The target is the beta subunit of NADH-dependent phenylglyoxylate dehydrogenase from Clostridia, or possibly one domain of it.

Target sequence: MAGEMSTLPGTLEVRYDLCTGCRACQVACAIQNEGLLWLEAARIRVLQVGPGPLDVPVYCHQCSDHPCVAACPPKVKALSCDPGSGVVKVDPALCLRSRGAKCRRCYQACPAGAINFHPATGLPLFCHLCDGHPACVTACGPGALSYISGSSFDSKVYARRPETMVDDLTLKIYGRFNAG

The site is largely loops and helices. It includes the target's stretch from R15 to C22, a segment from P51 to D55, the pair G141 and P142, and a run from K172 to A179.

The starting design, a 71-residue minibinder: SIKELVERLKEKLSKEGGELIARKIAGIVYHASRGQKWALEKLRVYLKMFKRNGYSPEVISIVKELIEELA

A model of the two together, with the target as the first chain:
Amino acid sequence: MAGEMSTLPGTLEVRYDLCTGCRACQVACAIQNEGLLWLEAARIRVLQVGPGPLDVPVYCHQCSDHPCVAACPPKVKALSCDPGSGVVKVDPALCLRSRGAKCRRCYQACPAGAINFHPATGLPLFCHLCDGHPACVTACGPGALSYISGSSFDSKVYARRPETMVDDLTLKIYGRFNAG
Amino acid sequence: SIKELVERLKEKLSKEGGELIARKIAGIVYHASRGQKWALEKLRVYLKMFKRNGYSPEVISIVKELIEELA
């Protein structure tokens, strides 16, 4: 039988001190997934947080326990984990949002607040790491994003919603607290 | 030159505990040097932040020069 879930899909890592907020990662992600420049359809997003110029890439941490999947209503079961890659997939025929519902359960369960909804279809968007070749990492000129393949640790432990990072990142990056 | 200004900023900020800020600004200067107007505006935000938080006159002067050179 298959061993433990030792095959993790890898994860992204962020150097917040190097992120400039340029959004090249969003552009690359949108082009990779939609074939056109459509920032609202990107899986990764860059948010400006807090009173200073703090830019935070918001991304899926590829959680091993898939809280987004567990949160999908039991009678719907529109989300599943691909057994080979560990990537979350959505069945558009089953997802309530394909019928106009305003369900947000997967987003609410995400520890990183990383799930976005497609602007045209309404469906939740999930990062698939571009099958091990993340376009967002390639596009990041400052080197703020990197990809760690085949990790033995669960990146979920670092997952935080961007609004909870403000004080820690401000102190780390600026040295002097800019509370204002 | 812009390169010289960035190096001076890195040296000065490293002595004031701002090495990570200097790295972020170096990336923003790169974007501004490629004509990205949002990056130039972000440098002006950094200038306000440095003034407001009592950074040294040398840091403030270097950032002002960067903005001037990139405008």
């Amino acid at each position: 039988m298959a061993g433990e879930m030792s095959t993790l899909p890898g994860t992204l890592e962020v150097r917040y001190d190097l992120c400039t907020g340029c959004r090249a990662c969003q552009v690359a992600c949108a082009i990779q997934n939609e074939g056109l420049l459509w920032l609202e359809a990107a899986r990764i997003r860059v948010l400006q947080v807090g009173p200073g110029p703090l830019d935070v890439p918001v991304y899926c941490h590829q959680c091993s326990d898939h809280p987004c999947v567990a949160a999908c209503p039991p009678k719907v079961k529109a989300l599943s984990c691909d057994p080979g890659s560990g990537v979350v997939k959505v069945d558009p025929a089953l997802c309530l949002r394909s019928r106009g519902a305003k369900c947000r359960r997967c987003y609410q369960a995400c520890p990183a607040g990383a799930i976005n909804f497609h602007p045209a279809t309404g469906l939740p968007l999930f990062c698939h790491l571009c099958d091990g070749h993340p376009a967002c990492v390639t596009a990041c000129g400052p080197g703020a994003l990197s990809y760690i393949s085949g990790s033995s640790f669960d990146s979920k432990v670092y997952a935080r919603r961007p609004e909870t990072m403000v004080d820690d990142l401000t102190l780390k990056i600026y040295g002097r607290f800019n509370a204002g | 030159s812009i390169k010289e200004l960035v190096e001076r900023l890195k040296e000065k900020l490293s002595k004031e505990g701002g090495e990570l800020i200097a790295r972020k600004i170096a990336g923003i200067v790169y974007h501004a040097s490629r004509g990205q107007k949002w990056a130039l505006e972000k440098l002006r935000v950094y200038l306000k932040m440095f003034k407001r938080n009592g950074y040294s006159p040398e840091v403030i002067s270097i950032v002002k020069e960067l903005i001037e050179e990139l405008a």

This binder meets the target mainly through its second and third helices. All structures and binding outcomes here are computed predictions, not measurements. Each variant is compared with the parent sequence, meaning the best design up to that point.

## Histidine at 21

If I introduce I21H into the binder, does predicted binding go down? Yes, it drops. I21, on helix 2, rests against the target's I173 and Y174, whereas the histidine variant cannot be placed on the target with confidence. A polar ring probably suits this hydrophobic patch poorly.

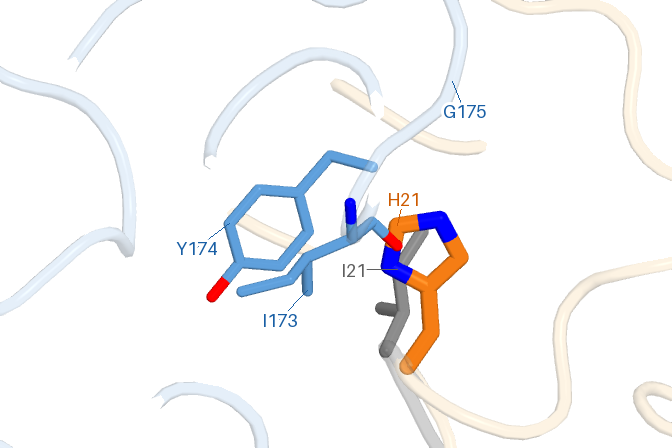
I21H beside target I173, Y174 and G175, with the old side chain in gray, the new in orange and target residues in blue. Dashes in these pictures mark polar contacts in a single prediction; some don't hold up in repeat predictions, and the text doesn't count them.

## Tyrosine at 24

Gain, loss or no change from K24Y? A predicted loss. K24, on helix 2, hydrogen-bonds to the backbone of target Y16 and C19 and lies against D17 and I173. With tyrosine, no reliable binding pose emerges. A rigid ring is unlikely to reproduce the reach of lysine's flexible, amine-tipped chain.

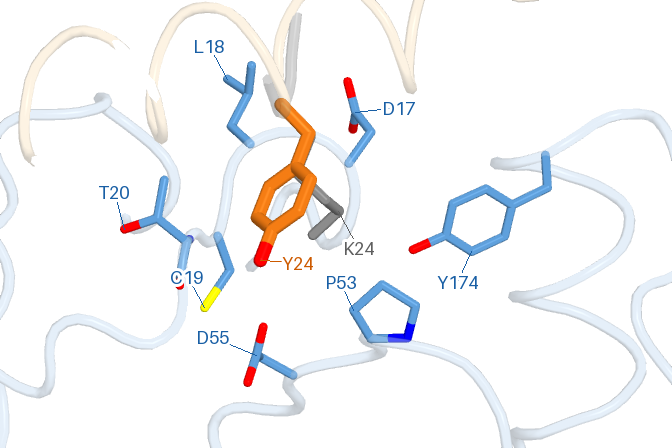
K24Y overlaid on the parent's pose, near target D17, C19 and D55.

## Aspartate at 21

Is I21D neutral as far as predicted binding goes? No, it is detrimental, and the binder's placement becomes uncertain. Aspartate offers a charge where isoleucine covered target I173 and Y174, and burying that charge would probably be costly.

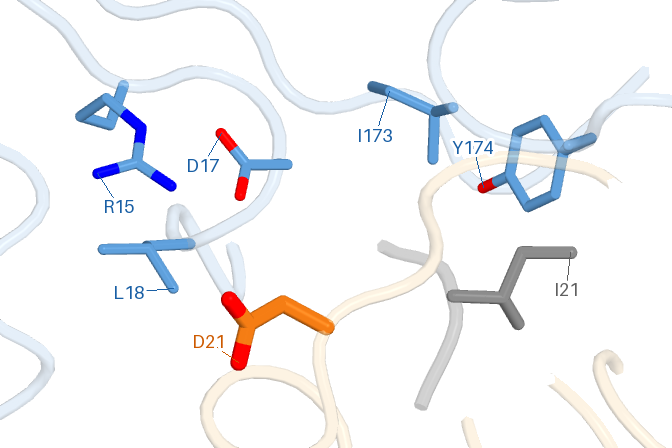
I21D overlaid on the parent's pose, near target D17, I173 and Y174.

## Tryptophan at 21

Does I21W make a better or a worse binder? A worse one is predicted, again without a dependable pose. Tryptophan is largely hydrophobic, so the space beside target I173 and Y174 seems to select for size and shape too.

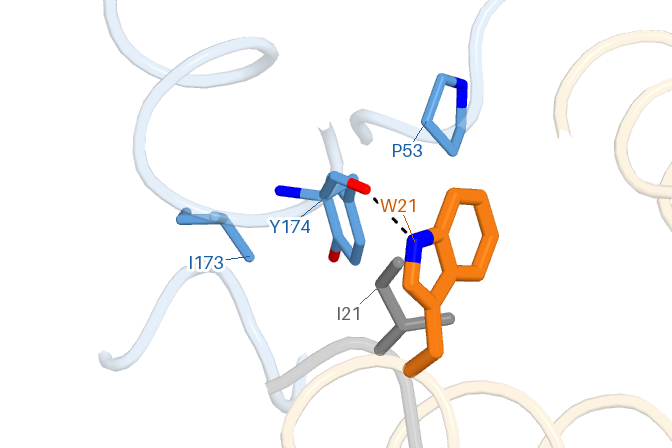
I21W with target P53, I173 and Y174.

## Proline at 31

If I introduce H31P, does predicted binding fall? Yes, it falls. H31, on helix 2, hydrogen-bonds to target T20 and touches both T20 and C22. The proline variant has no trustworthy pose, plausibly because it gives up that bond and may distort the helix.

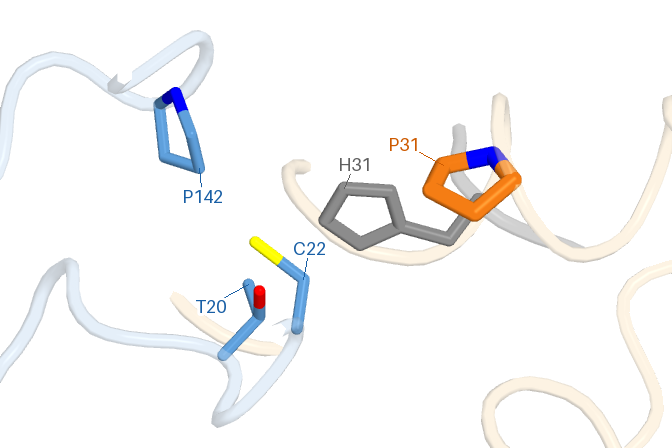
H31P overlaid on the parent's pose, near target T20, C22 and P142.

## Tryptophan at 30

Gain, loss or no change from Y30W? A large predicted gain. Y30, on helix 2, makes no consistent contact, but W30 reaches target G141. Glycine leaves its backbone exposed, which may give the broad ring a surface to lie on. Elsewhere, binder K24 gains a backbone hydrogen bond with target D17, and binder R52 leaves target G180. This variant becomes the parent sequence.

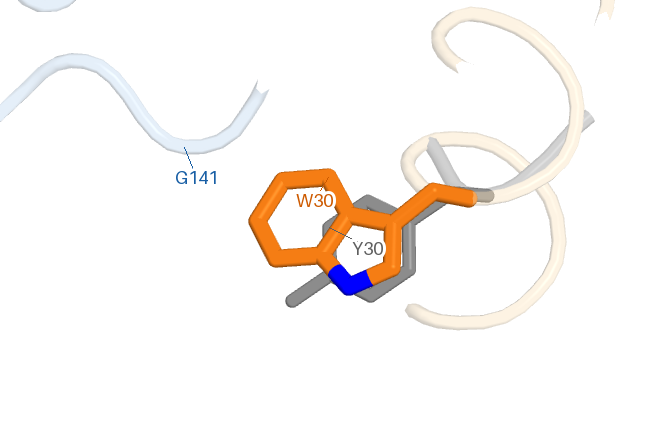
Y30W next to target G141.

## Valine at 49

Is M49V neutral for predicted binding? Yes, roughly neutral. On helix 3, M49 touches target G52, P53 and F177, while the shorter valine meets Y174. Binder E16 and N53 gain hydrogen bonds to target R176, and binder I21 gains one to I173. However, binder Y46 loses its contact with P53 and its bond to Y174, and binder K24 stops packing against D17. The trades appear to cancel, and the parent sequence stays.

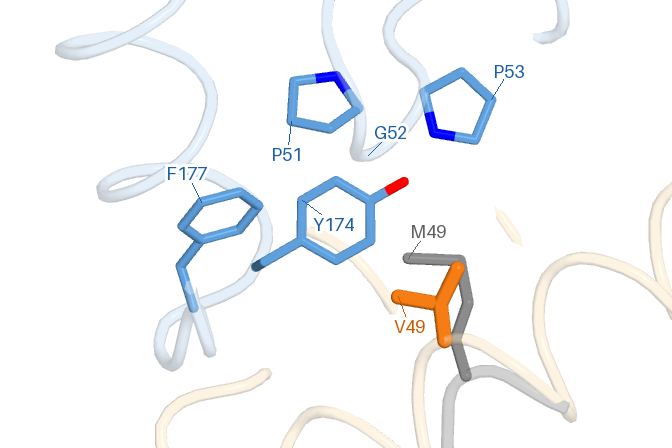
M49V among target G52, P53, Y174 and F177.

## Isoleucine at 16

Does E16I leave the binder better or worse? Far worse, by prediction. In the parent sequence, E16 on helix 1 forms a salt bridge with target R176. Isoleucine cannot pair with that charge and only grazes target F177, which likely explains the drop.

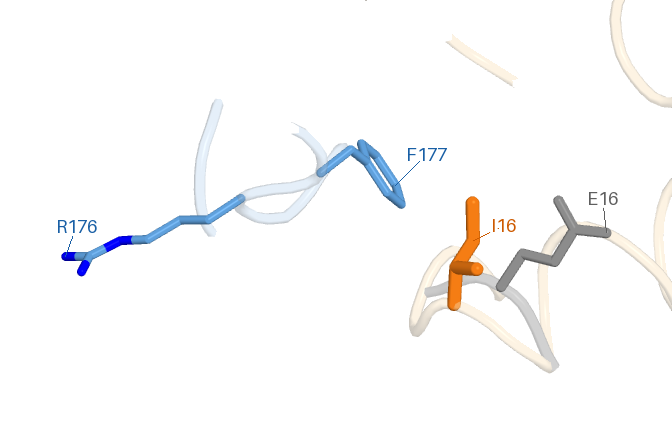
E16I with target R176 and F177.

## Histidine at 23, valine at 49

If I introduce R23H and M49V together, does predicted binding go down? No, it goes up. R23, on helix 2, forms a salt bridge with target D17 but sits near the like-charged R15. H23 hydrogen-bonds to D17 and keeps the contact with L18, presumably without that repulsion. V49 again shifts to target Y174.

Since M49V alone is about neutral, the benefit probably comes from R23H, by itself or in concert with valine. Both changes enter the parent sequence.

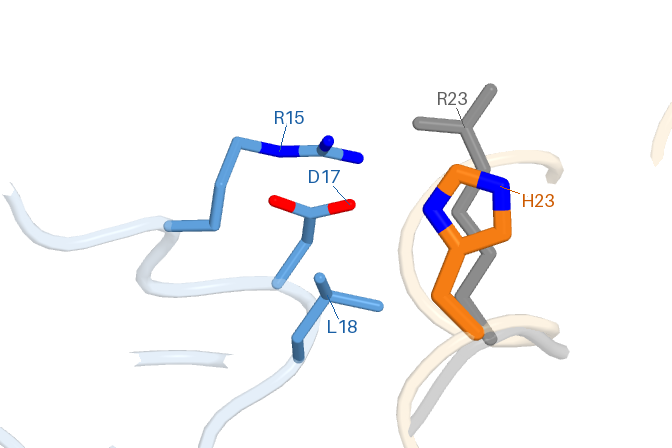
R23H beside target R15, D17 and L18.

## Glutamine at 38

Gain, loss or no change from W38Q? A large predicted loss. W38, on helix 3, covers target C22, and the glutamine variant finds no convincing pose. A smaller, polar side chain probably cannot replace that nonpolar surface.

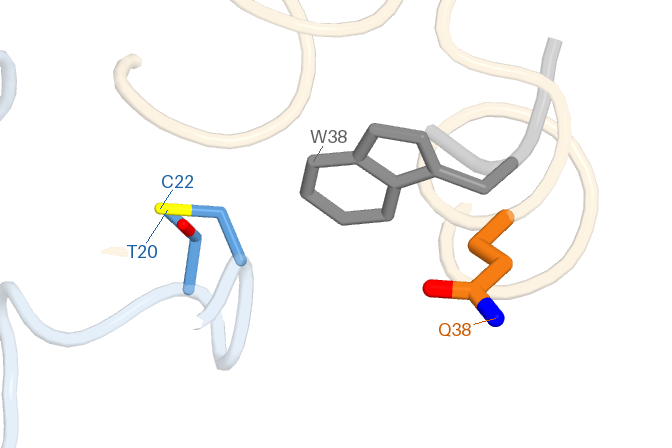
W38Q near target T20 and C22.

## Lysine at 28

Is I28K neutral for predicted binding? No, it is strongly detrimental. I28, on helix 2, sits against target T20, while the lysine variant has no well-defined placement. The change likely forces a charge into a snug contact.

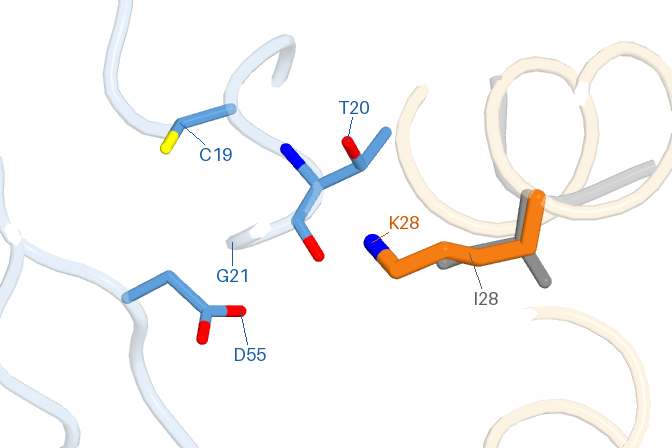
I28K overlaid on the parent's pose, near target C19, T20 and G21.

## Arginine at 27

Could you assess whether G27R makes a better or a worse binder? A much worse one is predicted, with no credible pose. G27, on helix 2, only brushes target T20. Its value may lie in taking up little room, letting the helix approach closely.

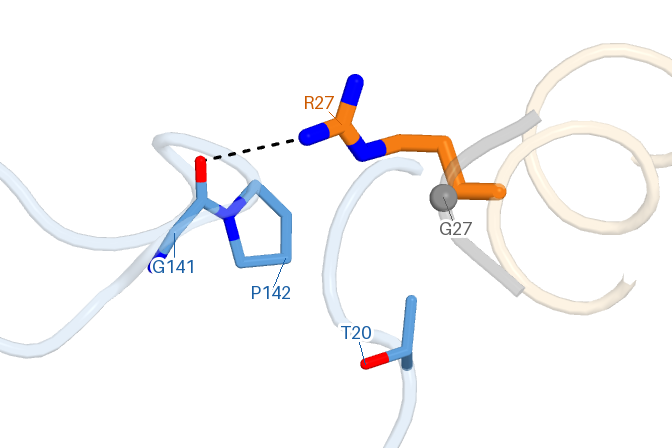
G27R with target T20, G141 and P142.

## Proline at 20

If I introduce L20P, does predicted binding weaken? No, it strengthens. L20 touches target D17, K172 and I173, whereas P20 keeps only I173, so the contacts do not explain the gain. The position is near the start of helix 2, where proline is often tolerated and might steady the backbone. L20P joins the parent sequence.

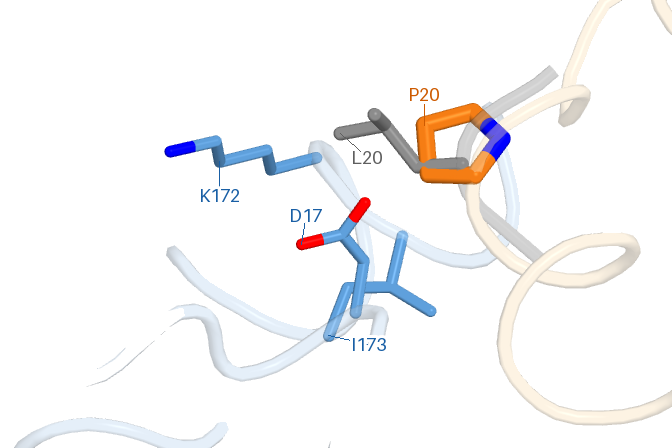
L20P beside target D17, K172 and I173.

## Tyrosine at 21

Gain, loss or no change from I21Y? A large predicted loss. Y21 touches target P53 and Y174 and hydrogen-bonds to the backbone of R176, but gives up isoleucine's packing and backbone bond with I173. Binder P20 picks up target Y174, yet binder Y46 and V49 lose it, and K24 loses I173. The ring seems to crowd out its neighbors' contacts.

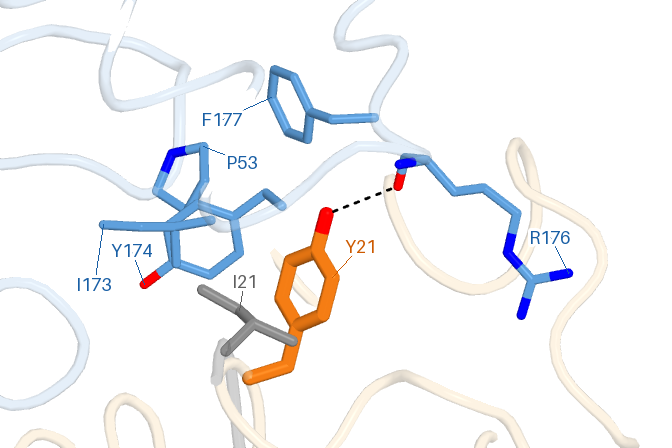
I21Y among target P53, I173, Y174 and R176.

## Asparagine at 27, histidine at 46

Are G27N and Y46H together neutral for predicted binding? No, they are detrimental. N27 hydrogen-bonds to the backbone of target L18 and touches P142. H46, on helix 3, keeps tyrosine's contacts with target P53 and Y174 and adds a bond to Y174.

Binder H23 gains a bond to target R15, and K24 reaches Y174, but K24 loses its bond to Y16 and its packing against D17 and I173. That disturbance may outweigh the additions, though neither change can be blamed separately.

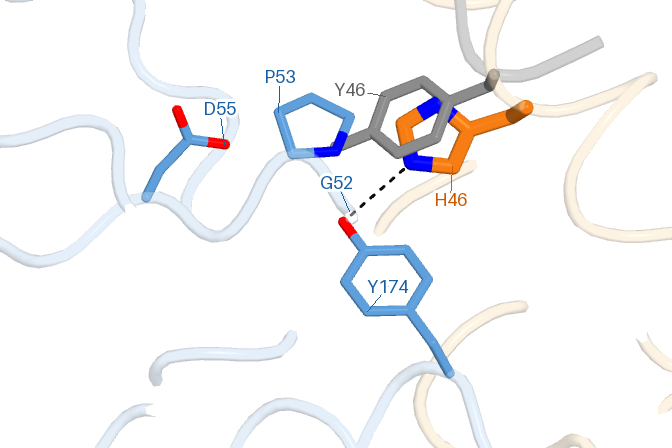
Y46H with target G52, P53, D55 and Y174.

## What the target wants

The best design carries L20P, R23H, Y30W and M49V. It has a confidently modelled interface and is predicted to bind far better than the start.

Final sequence: SIKELVERLKEKLSKEGGEPIAHKIAGIVWHASRGQKWALEKLRVYLKVFKRNGYSPEVISIVKELIEELA

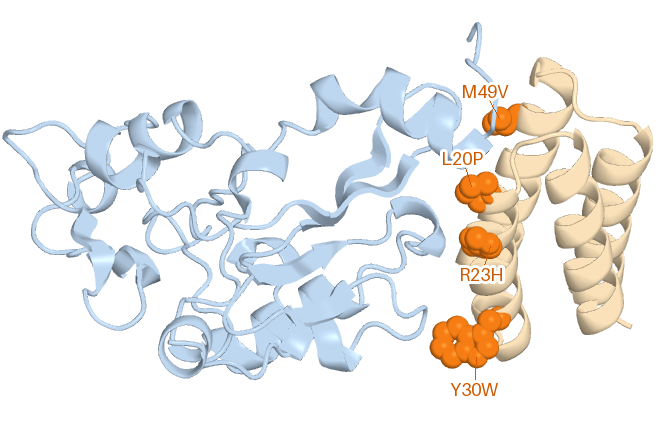
The final complex, with the target pale blue, the binder pale orange and side chains that differ from the start as orange spheres.

The predictions favor a compact aliphatic residue, binder I21, against target I173 and Y174, and a flexible lysine, K24, bonding to the backbone of Y16 and C19. Around target T20 and C22, they favor the binder's nonpolar I28, hydrogen-bonding H31 and broad W38, with G27 left small. They also favor binder W30 over target G141, H23 beside D17, and P20 early in helix 2.

Binder E16 appears worth keeping, although its salt bridge to target R176 is not evident in the final model. Position 49 accepts methionine or valine. Binder K42 pairs with target D55, and binder N53, G54 and Y55 meet R176, but these positions are untested.

The predictions disfavor rings or charge at binder position 21, tyrosine at 24, a long side chain at 27, lysine at 28, proline at 31 and glutamine at 38. New hydrogen bonds seem to offer little when they displace established contacts.